Editing a minibinder against a Phenylobacterium TNase-like protein

An arginine in a surface loop of the target was the meeting point for two helices and a long loop of the starting binder. The target was a TNase-like domain-containing protein from an unclassified Phenylobacterium, possibly just one domain of it, and the binder was an 89-residue miniprotein. All structures and outcomes here are predictions from a structural model, plausible but untested by experiment.

Target sequence: MGFVIADAGAPPSANAGPAGAARVIDGDTLYVGGERVRLWGVDAPERDQSCEDAAGDLYGCGEKATWALSSLVSGRTLTCQERDVDQYGRTVAQCSADGEDLGARLVREGHALDYTRYSRGAYLPDELRARRDKAGVWQGSFSRPEDWRRSGG

Starting binder sequence: QQEEELSEEEMEAALQQMINLMFDQLQAEAAADPEEDDDEQGPPPPPQSPEEDDEQKKQLLRDLLQDPELAELFFEDMAEFLRRRSRRQ

This is the structural model for those sequences.
Amino acid sequence: MGFVIADAGAPPSANAGPAGAARVIDGDTLYVGGERVRLWGVDAPERDQSCEDAAGDLYGCGEKATWALSSLVSGRTLTCQERDVDQYGRTVAQCSADGEDLGARLVREGHALDYTRYSRGAYLPDELRARRDKAGVWQGSFSRPEDWRRSGG
Amino acid sequence: QQEEELSEEEMEAALQQMINLMFDQLQAEAAADPEEDDDEQGPPPPPQSPEEDDEQKKQLLRDLLQDPELAELFFEDMAEFLRRRSRRQ
Repeated sequence: MGFVIADAGAPPSANAGPAGAARVIDGDTLYVGGERVRLWGVDAPERDQSCEDAAGDLYGCGEKATWALSSLVSGRTLTCQERDVDQYGRTVAQCSADGEDLGARLVREGHALDYTRYSRGAYLPDELRARRDKAGVWQGSFSRPEDWRRSGG
Repeated sequence: QQEEELSEEEMEAALQQMINLMFDQLQAEAAADPEEDDDEQGPPPPPQSPEEDDEQKKQLLRDLLQDPELAELFFEDMAEFLRRRSRRQ
């Protein structure tokens, strides 16, 4: 029975999932406690994806997203709540560090988008704040990661 | 006569209607769409419970009411969301 630590008074989580230290693979994929996890409900730029910054110059927004997630998890213990399992057997999970949802933070900082098809808008307020603040990819122009994948990169 | 006096209640109702439309369209797309070639997450997840949807709608409404710039961006996103929906159908 592998519960992540739930706070006082909360019932046990029905969706216990991976917990532990993290090692980031890309902007929405990481190992947590040795298990490969795809962050639920967000879609980060592909690793090879380029975006335009505020001046219109190209930069590696996929690499920036990877670094942003690495910075968020560095030195922290994550707790994850499994939401699904993908066709490769990977856990798709909503992960937190210090009580903060990592997906929400990535979206808020403009390093991922709300993947509304899956999240049903769970991170849309964070995305709107990132757009208003011109954070991350919202500093300039970019293709949504979904469209980038469809175009063949 | 009395014309268009937008009360906070009327503004809230307009945002709620837009949020409801978004959720209805997400529900329709989740039920209909075959697998995308986005292998990272597999097929669309099943719909959340109505109670969870109601909580998500309420939270979104609160955030939008507290920040008029967010509300404006949400209306822009709704237009884009509808265009993306037509591409998928």

That arginine, Arg120, lay against the binder's Phe23 and Gln48, made a hydrogen bond with Gln27 and formed a salt bridge with Asp53. Nearby, the binder's second and third helices covered the target's Leu124, Pro125 and Leu128, while its Asp67 and Asp77 paired with the target's Arg132 and Arg131, respectively. Each trial edited the baseline, meaning the best binder so far, and was judged against it.

1. The first trial changed Asp63 to Gln in the second helix and Arg84 to Ala in the third, and predicted binding was essentially unchanged. Gln63 kept the aspartate's contact with the target's Pro125 and added a hydrogen bond to its Arg129. Ala84 removed a positive charge from beside the target's Arg144. Both changes looked chemically sensible, yet together they brought no clear gain, and the starting design remained the baseline.

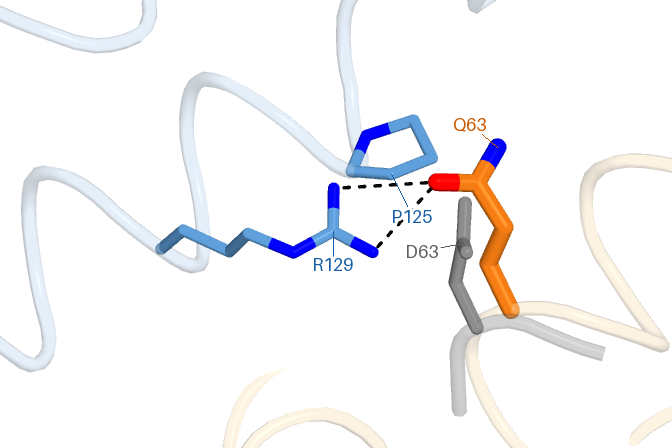
Asp63 to Gln near the target's Pro125 and Arg129, with the old side chain in gray, the new one in orange and target residues in blue. Dashes in these pictures mark polar contacts in a single prediction; some don't hold up in repeat predictions, and the text doesn't count them.

2. Glu40 to Asp, Leu64 to Arg and Glu69 to Gln were strongly disfavored by the calculation. In the baseline, the backbone of loop residue Glu40 hydrogen-bonded to the target's Arg90, Leu64 grazed its Leu128, and Glu69 rested on its Arg132. The variant could not be placed reliably, so its contacts were unknown. Adding a positive charge and removing a negative one beside an arginine-rich helix may have contributed. The edits were dropped.

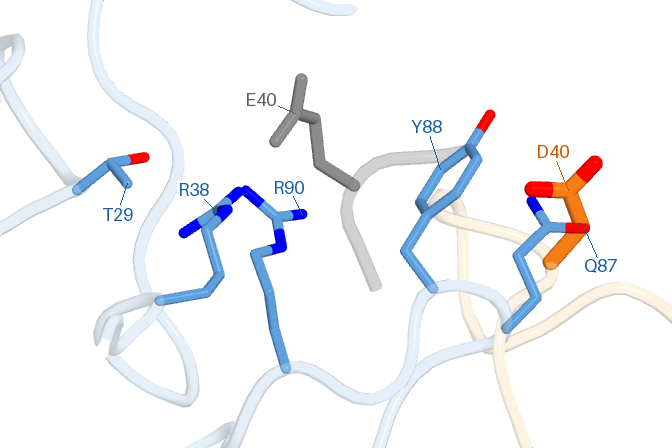
Glu40 to Asp, overlaid on the baseline pose, with the target's Arg38, Gln87, Tyr88 and Arg90.

3. Glu69 to Asp and Leu70 to Ile, both in the third helix, were predicted to stabilize the complex. The shorter Asp69 kept its charge but made only light contact with the target's Arg132. Ile70 retained the leucine's contacts with the target's Leu128 and Arg129 and also reached Pro125. Its branched shape may have fitted that nonpolar patch better, although neither edit was tested alone. Both entered the baseline.

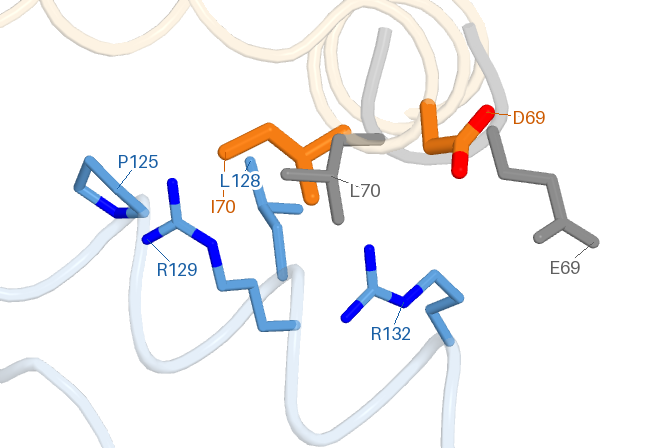
Leu70 to Ile and Glu69 to Asp, with the target's Pro125, Leu128, Arg129 and Arg132.

4. With Gln56 to Glu, Leu64 to Tyr and Asp69 back to Glu, predicted binding was sharply reduced. Tyr64 lay against the target's Pro125 and hydrogen-bonded to its Arg129, while Glu69 regained contact with its Arg132. Glu56 lost the glutamine's contact with the target's Ala122. The binder also shifted, pulling Asp63 and Ile70 off the target's Pro125 and exchanging Asp53 for Asp54 as the salt-bridge partner of Arg120. The new contacts apparently did not make up for this rearrangement, and the baseline was kept.

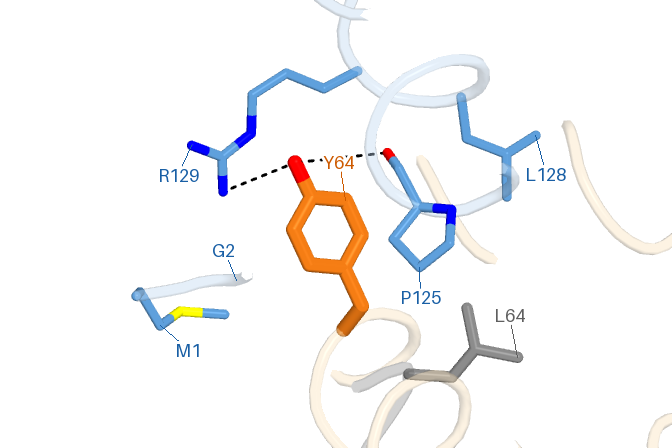
Leu64 to Tyr, with the target's Pro125, Leu128 and Arg129.

5. Phe23 to Trp, Gln41 to Tyr and Glu52 to Trp were predicted to destabilize the complex. In the loop, Tyr41 made much more contact than the glutamine had, hydrogen-bonding to the target's Arg38 and nestling against its Val92, Tyr115 and Tyr118. In the first helix, however, Trp23 only brushed the Arg120 on which the phenylalanine had rested, and Trp52, like the glutamate before it, found no lasting partner. The pose moved, again separating Asp63 and Ile70 from the target's Pro125. One well-connected side chain did not guarantee a better complex, and none of the edits was retained.

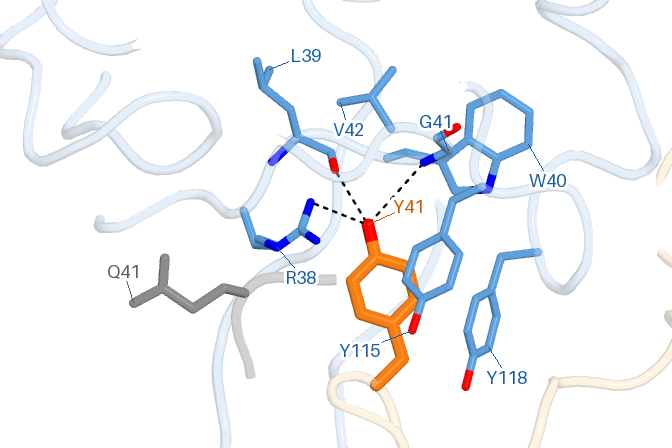
Gln41 to Tyr, with the old binder overlaid on the new pose, beside the target's Arg38, Tyr115 and Tyr118.

6. Pairing Leu15 to Ile with Leu64 to Tyr greatly reduced predicted binding. Leu15, in the first helix, had no persistent contact with the target, and Leu64 only skimmed the target's Leu128. No dependable pose emerged for the variant, so the contacts could not explain the loss or assign it to either edit. The baseline stood.

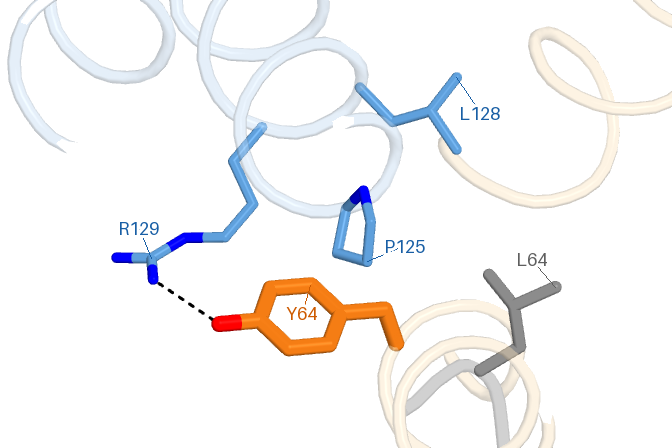
Leu64 to Tyr, shown with the target's Pro125, Leu128 and Arg129.

7. The loop edits Asp37 to Ala, Glu40 to Phe and Pro44 to His were neither favored nor disfavored by the calculation. Ala37 gave up a salt bridge with the target's Arg150. Phe40, replacing a glutamate that by now had no stable partner, lay against the target's Arg38, Asp43, Tyr115 and Arg149, and His44 leaned on its Arg117. The added packing may have offset the lost charge pair, or this part of the loop may have contributed little. The edits were not carried forward.

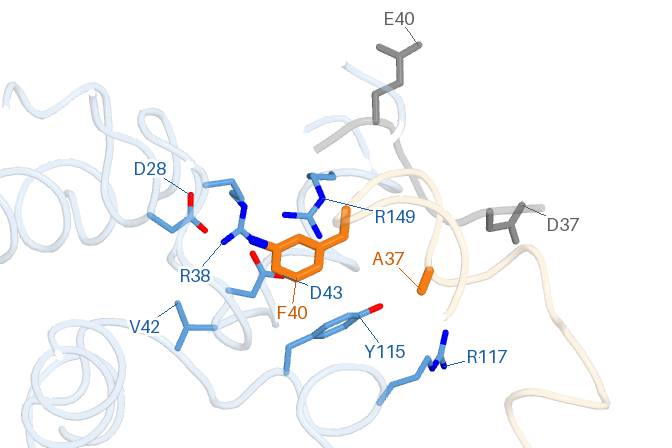
Glu40 to Phe and Asp37 to Ala, with the old binder overlaid on the new pose, near the target's Arg38, Tyr115, Arg117 and Arg149.

8. Pro46 to Leu and Phe74 to Tyr were predicted to destabilize the complex severely. Pro46 had sat against the target's Tyr118, and Phe74, in the third helix, against its Leu124 and Leu128. The variant had no trustworthy pose. Losing the proline could have loosened the loop, and a hydroxyl could have been costly between two leucines, but the trial did not separate these possibilities. Both edits were discarded.

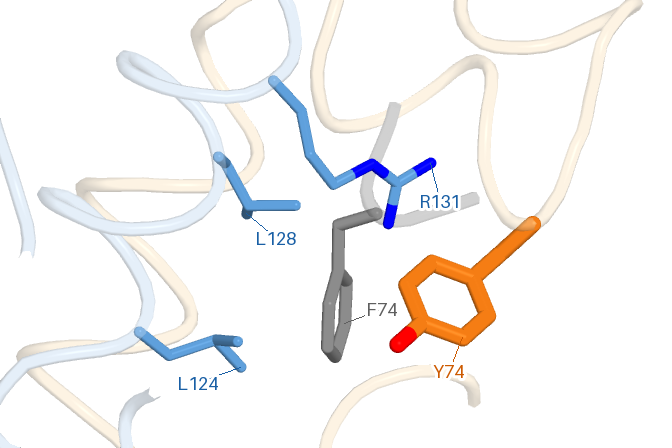
Phe74 to Tyr, overlaid on the baseline pose, with the target's Leu124, Leu128 and Arg131.

9. Predicted binding improved with Gly42 to Glu, Asp63 to Ala and Leu73 to Met. Where the loop glycine had scarcely met the target, Glu42 formed a salt bridge with the target's Arg38 and lay against its Tyr118. Ala63 kept the contact with the target's Pro125, which evidently needed no charge. The flexible Met73 preserved the leucine's contacts with the target's Leu128 and Arg132 and extended to Arg131. Any of these could have helped, and all three joined the baseline.

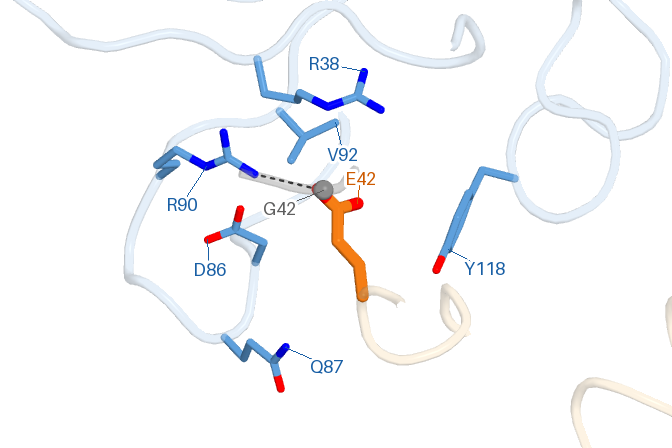
Gly42 to Glu, with the old binder overlaid on the new pose, near the target's Arg38, Asp86 and Tyr118.

10. Gln41 to Pro, Gln48 to Ile and Leu64 to Tyr were favored by the calculation. Pro41, like the glutamine, hardly reached the target, though it may have stiffened the loop. Ile48 maintained the contact with the target's Arg120, offering a nonpolar surface to its long side chain. Tyr64 covered both Pro125 and Leu128 of the target, where the leucine had merely grazed the latter. The binder's Glu52 and Asp69 gained salt bridges with the target's Arg83 and Arg132, respectively, while Asp53 lost its bridge to Arg120. Since Tyr64 had also appeared in two much poorer variants, its effect probably depended on the surrounding residues. This design became the baseline.

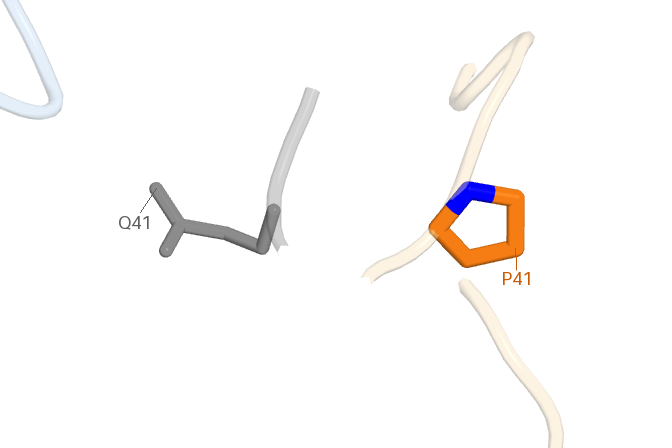
Gln41 to Pro, with the old binder overlaid on the new pose and no target residue close enough to draw.

11. Glu40 to Leu, Glu42 to Phe and Glu52 to Pro brought a large drop in predicted binding. In the baseline, Glu40 lightly touched the target's Tyr88, Glu42 now made a backbone hydrogen bond to its Arg117, and Glu52 paired with its Arg83. The model could not settle on a pose for the variant. Stripping three negative charges from a binder facing so many arginines was a plausible cause, as was putting proline into the second helix. The edits were set aside.

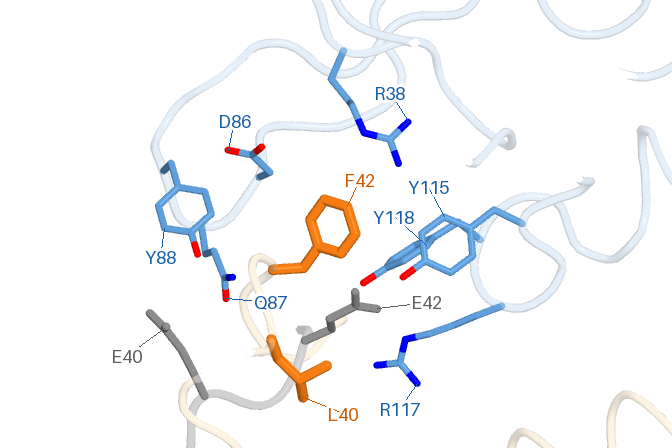
Glu42 to Phe and Glu40 to Leu, overlaid on the baseline pose, with the target's Arg38, Tyr88, Arg117 and Tyr118.

12. The calculation strongly disfavored Pro44 to Ser, Gln56 to Ala and Tyr64 to Trp. Positions 44 and 56 made only slight contact before and after. Trp64 stayed on the target's Pro125 but met Leu124 in place of Leu128. Elsewhere, the salt bridges from Glu52 to the target's Arg83 and from Asp67 to its Arg132 disappeared, and Leu26 left its Arg120. The larger ring may have altered how the helices sat, though a more flexible loop could also have mattered. The baseline was retained.

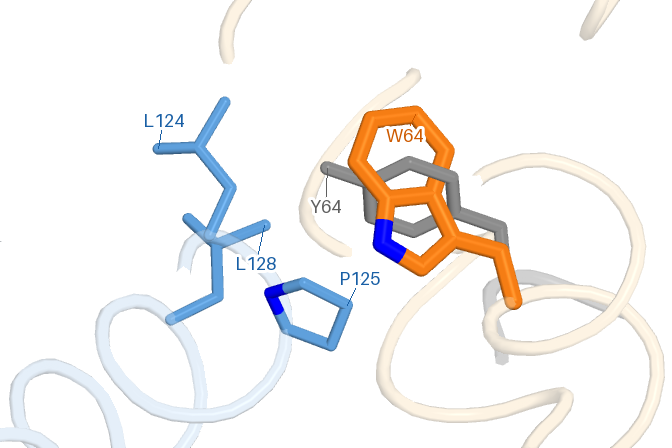
Tyr64 to Trp, with the target's Leu124, Pro125 and Leu128.

13. Asp33 to Met, Glu35 to Ala and Gln56 to Glu left predicted binding about the same. In the loop, Met33 gained a contact with the target's Arg117, while position 35 remained without a partner. Glu56 turned a faint contact with the target's Arg120 into a salt bridge, but the bridge from Glu52 to the target's Arg83 was lost. One charge pair may simply have replaced another, and the edits were not adopted.

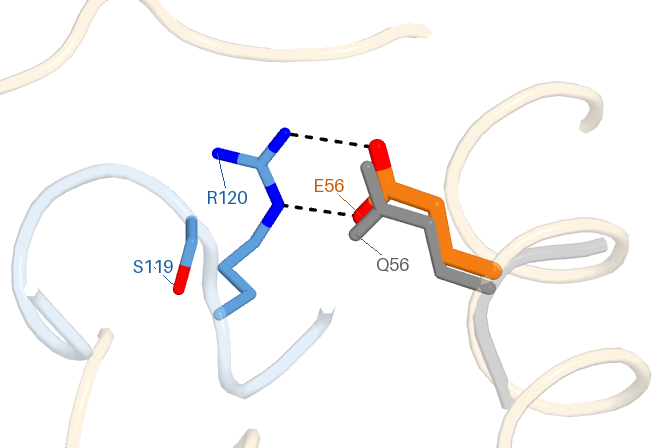
Gln56 to Glu, with the target's Ser119 and Arg120.

14. Met22 to Leu, Glu42 to Lys and Ile70 back to Leu reduced predicted binding. Position 22 stayed at the fringe of the interface, and Leu70 met the same target residues as the isoleucine. Lys42 lost the backbone hydrogen bond to the target's Arg117 and put a positive charge near it, making the charge reversal a reasonable but unproven suspect. The binder's Asp67 also lost a salt bridge with the target's Arg129, and Phe74 lost contact with its Leu124. The baseline stayed in place.

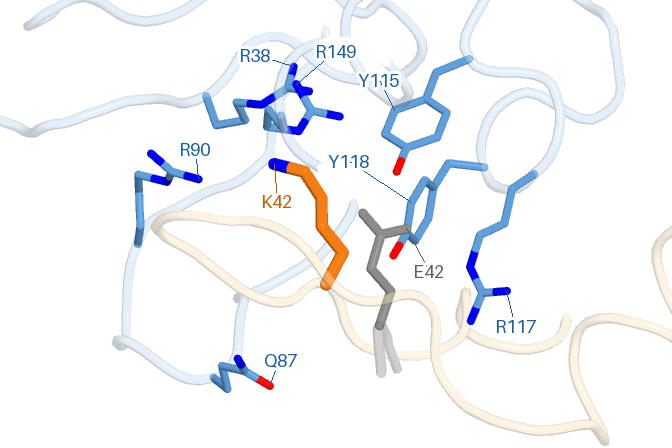
Glu42 to Lys, with the target's Arg38, Tyr115, Arg117 and Tyr118.

15. Asp77 to Val and Leu82 to Ala, both in the third helix, were predicted to destabilize the complex greatly. Asp77 had formed a salt bridge with the target's Arg131, which valine could not reproduce. Leu82 had no regular contact with the target but may have supported the binder's own fold. With no reliable pose for the variant, either explanation remained open, and the edits were rejected.

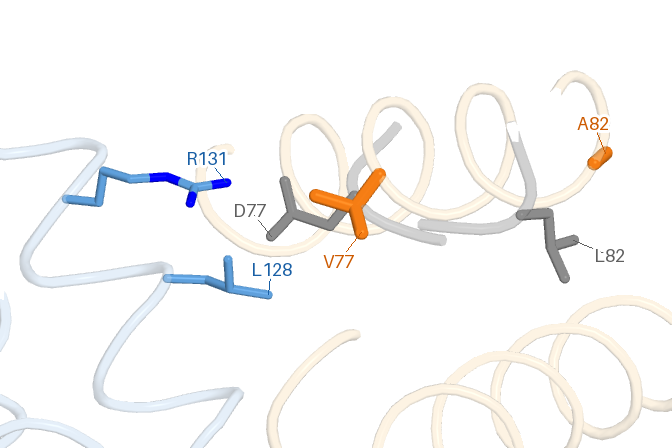
Asp77 to Val and Leu82 to Ala, overlaid on the baseline pose, with the target's Leu128 and Arg131.

16. Predicted binding was little changed by Gln25 to Leu in the first helix and Pro68 to Leu in the third. Neither position engaged the target consistently before or after, which fitted the neutral result. The binder's Phe74 lost its contact with the target's Leu124 without evident cost. The edits were not kept.

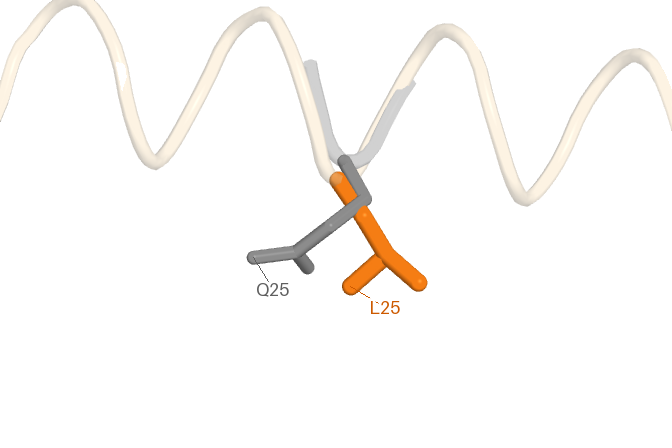
Gln25 to Leu, with no target residue close enough to draw.

The best design overall came from trial 10. It carried Pro41, Glu42, Ile48, Ala63, Tyr64, Asp69, Ile70 and Met73. Its predicted binding was far better than that of the starting design, and its interface was modelled with confidence.

Final binder sequence: QQEEELSEEEMEAALQQMINLMFDQLQAEAAADPEEDDDEPEPPPPPISPEEDDEQKKQLLRAYLQDPDIAEMFFEDMAEFLRRRSRRQ

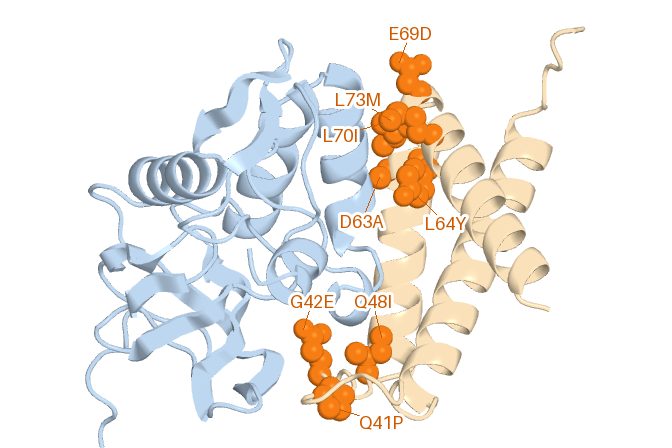
The whole final complex, with the target in pale blue, the binder in pale orange and the side chains that differ from the start as orange spheres.

For this target, the predictions favored nonpolar packing bordered by negative charge. The target's Leu124, Pro125 and Leu128 were covered by the binder's Leu60, Ala63, Tyr64, Ile70, Met73 and Phe74, with tyrosine at 64 favored in only one combination. Acidic side chains suited the surrounding arginines: the binder's Asp67 paired with Arg129 and Arg132, Asp69 with Arg132, Asp77 with Arg131, and Glu52 with Arg83. The target's Arg120 took nonpolar contacts from Phe23, Leu26 and Ile48. The binder's loop, through Glu42, Pro43, Pro45 and Pro46, supplied backbone hydrogen bonds and packing along the target's Arg117, Tyr118 and Arg120.

The disfavored variants suggested avoiding positive charge at binder positions 42 and 64, tryptophan at 23 and 64, proline at 52, tyrosine at 74, and the loss of Pro46 or Asp77. Each of those edits came with others, so these cautions remained inferences. Extra contacts alone were a poor guide, and the predictions favored combinations that added them while leaving the helices seated over the target's Pro125 and Leu128.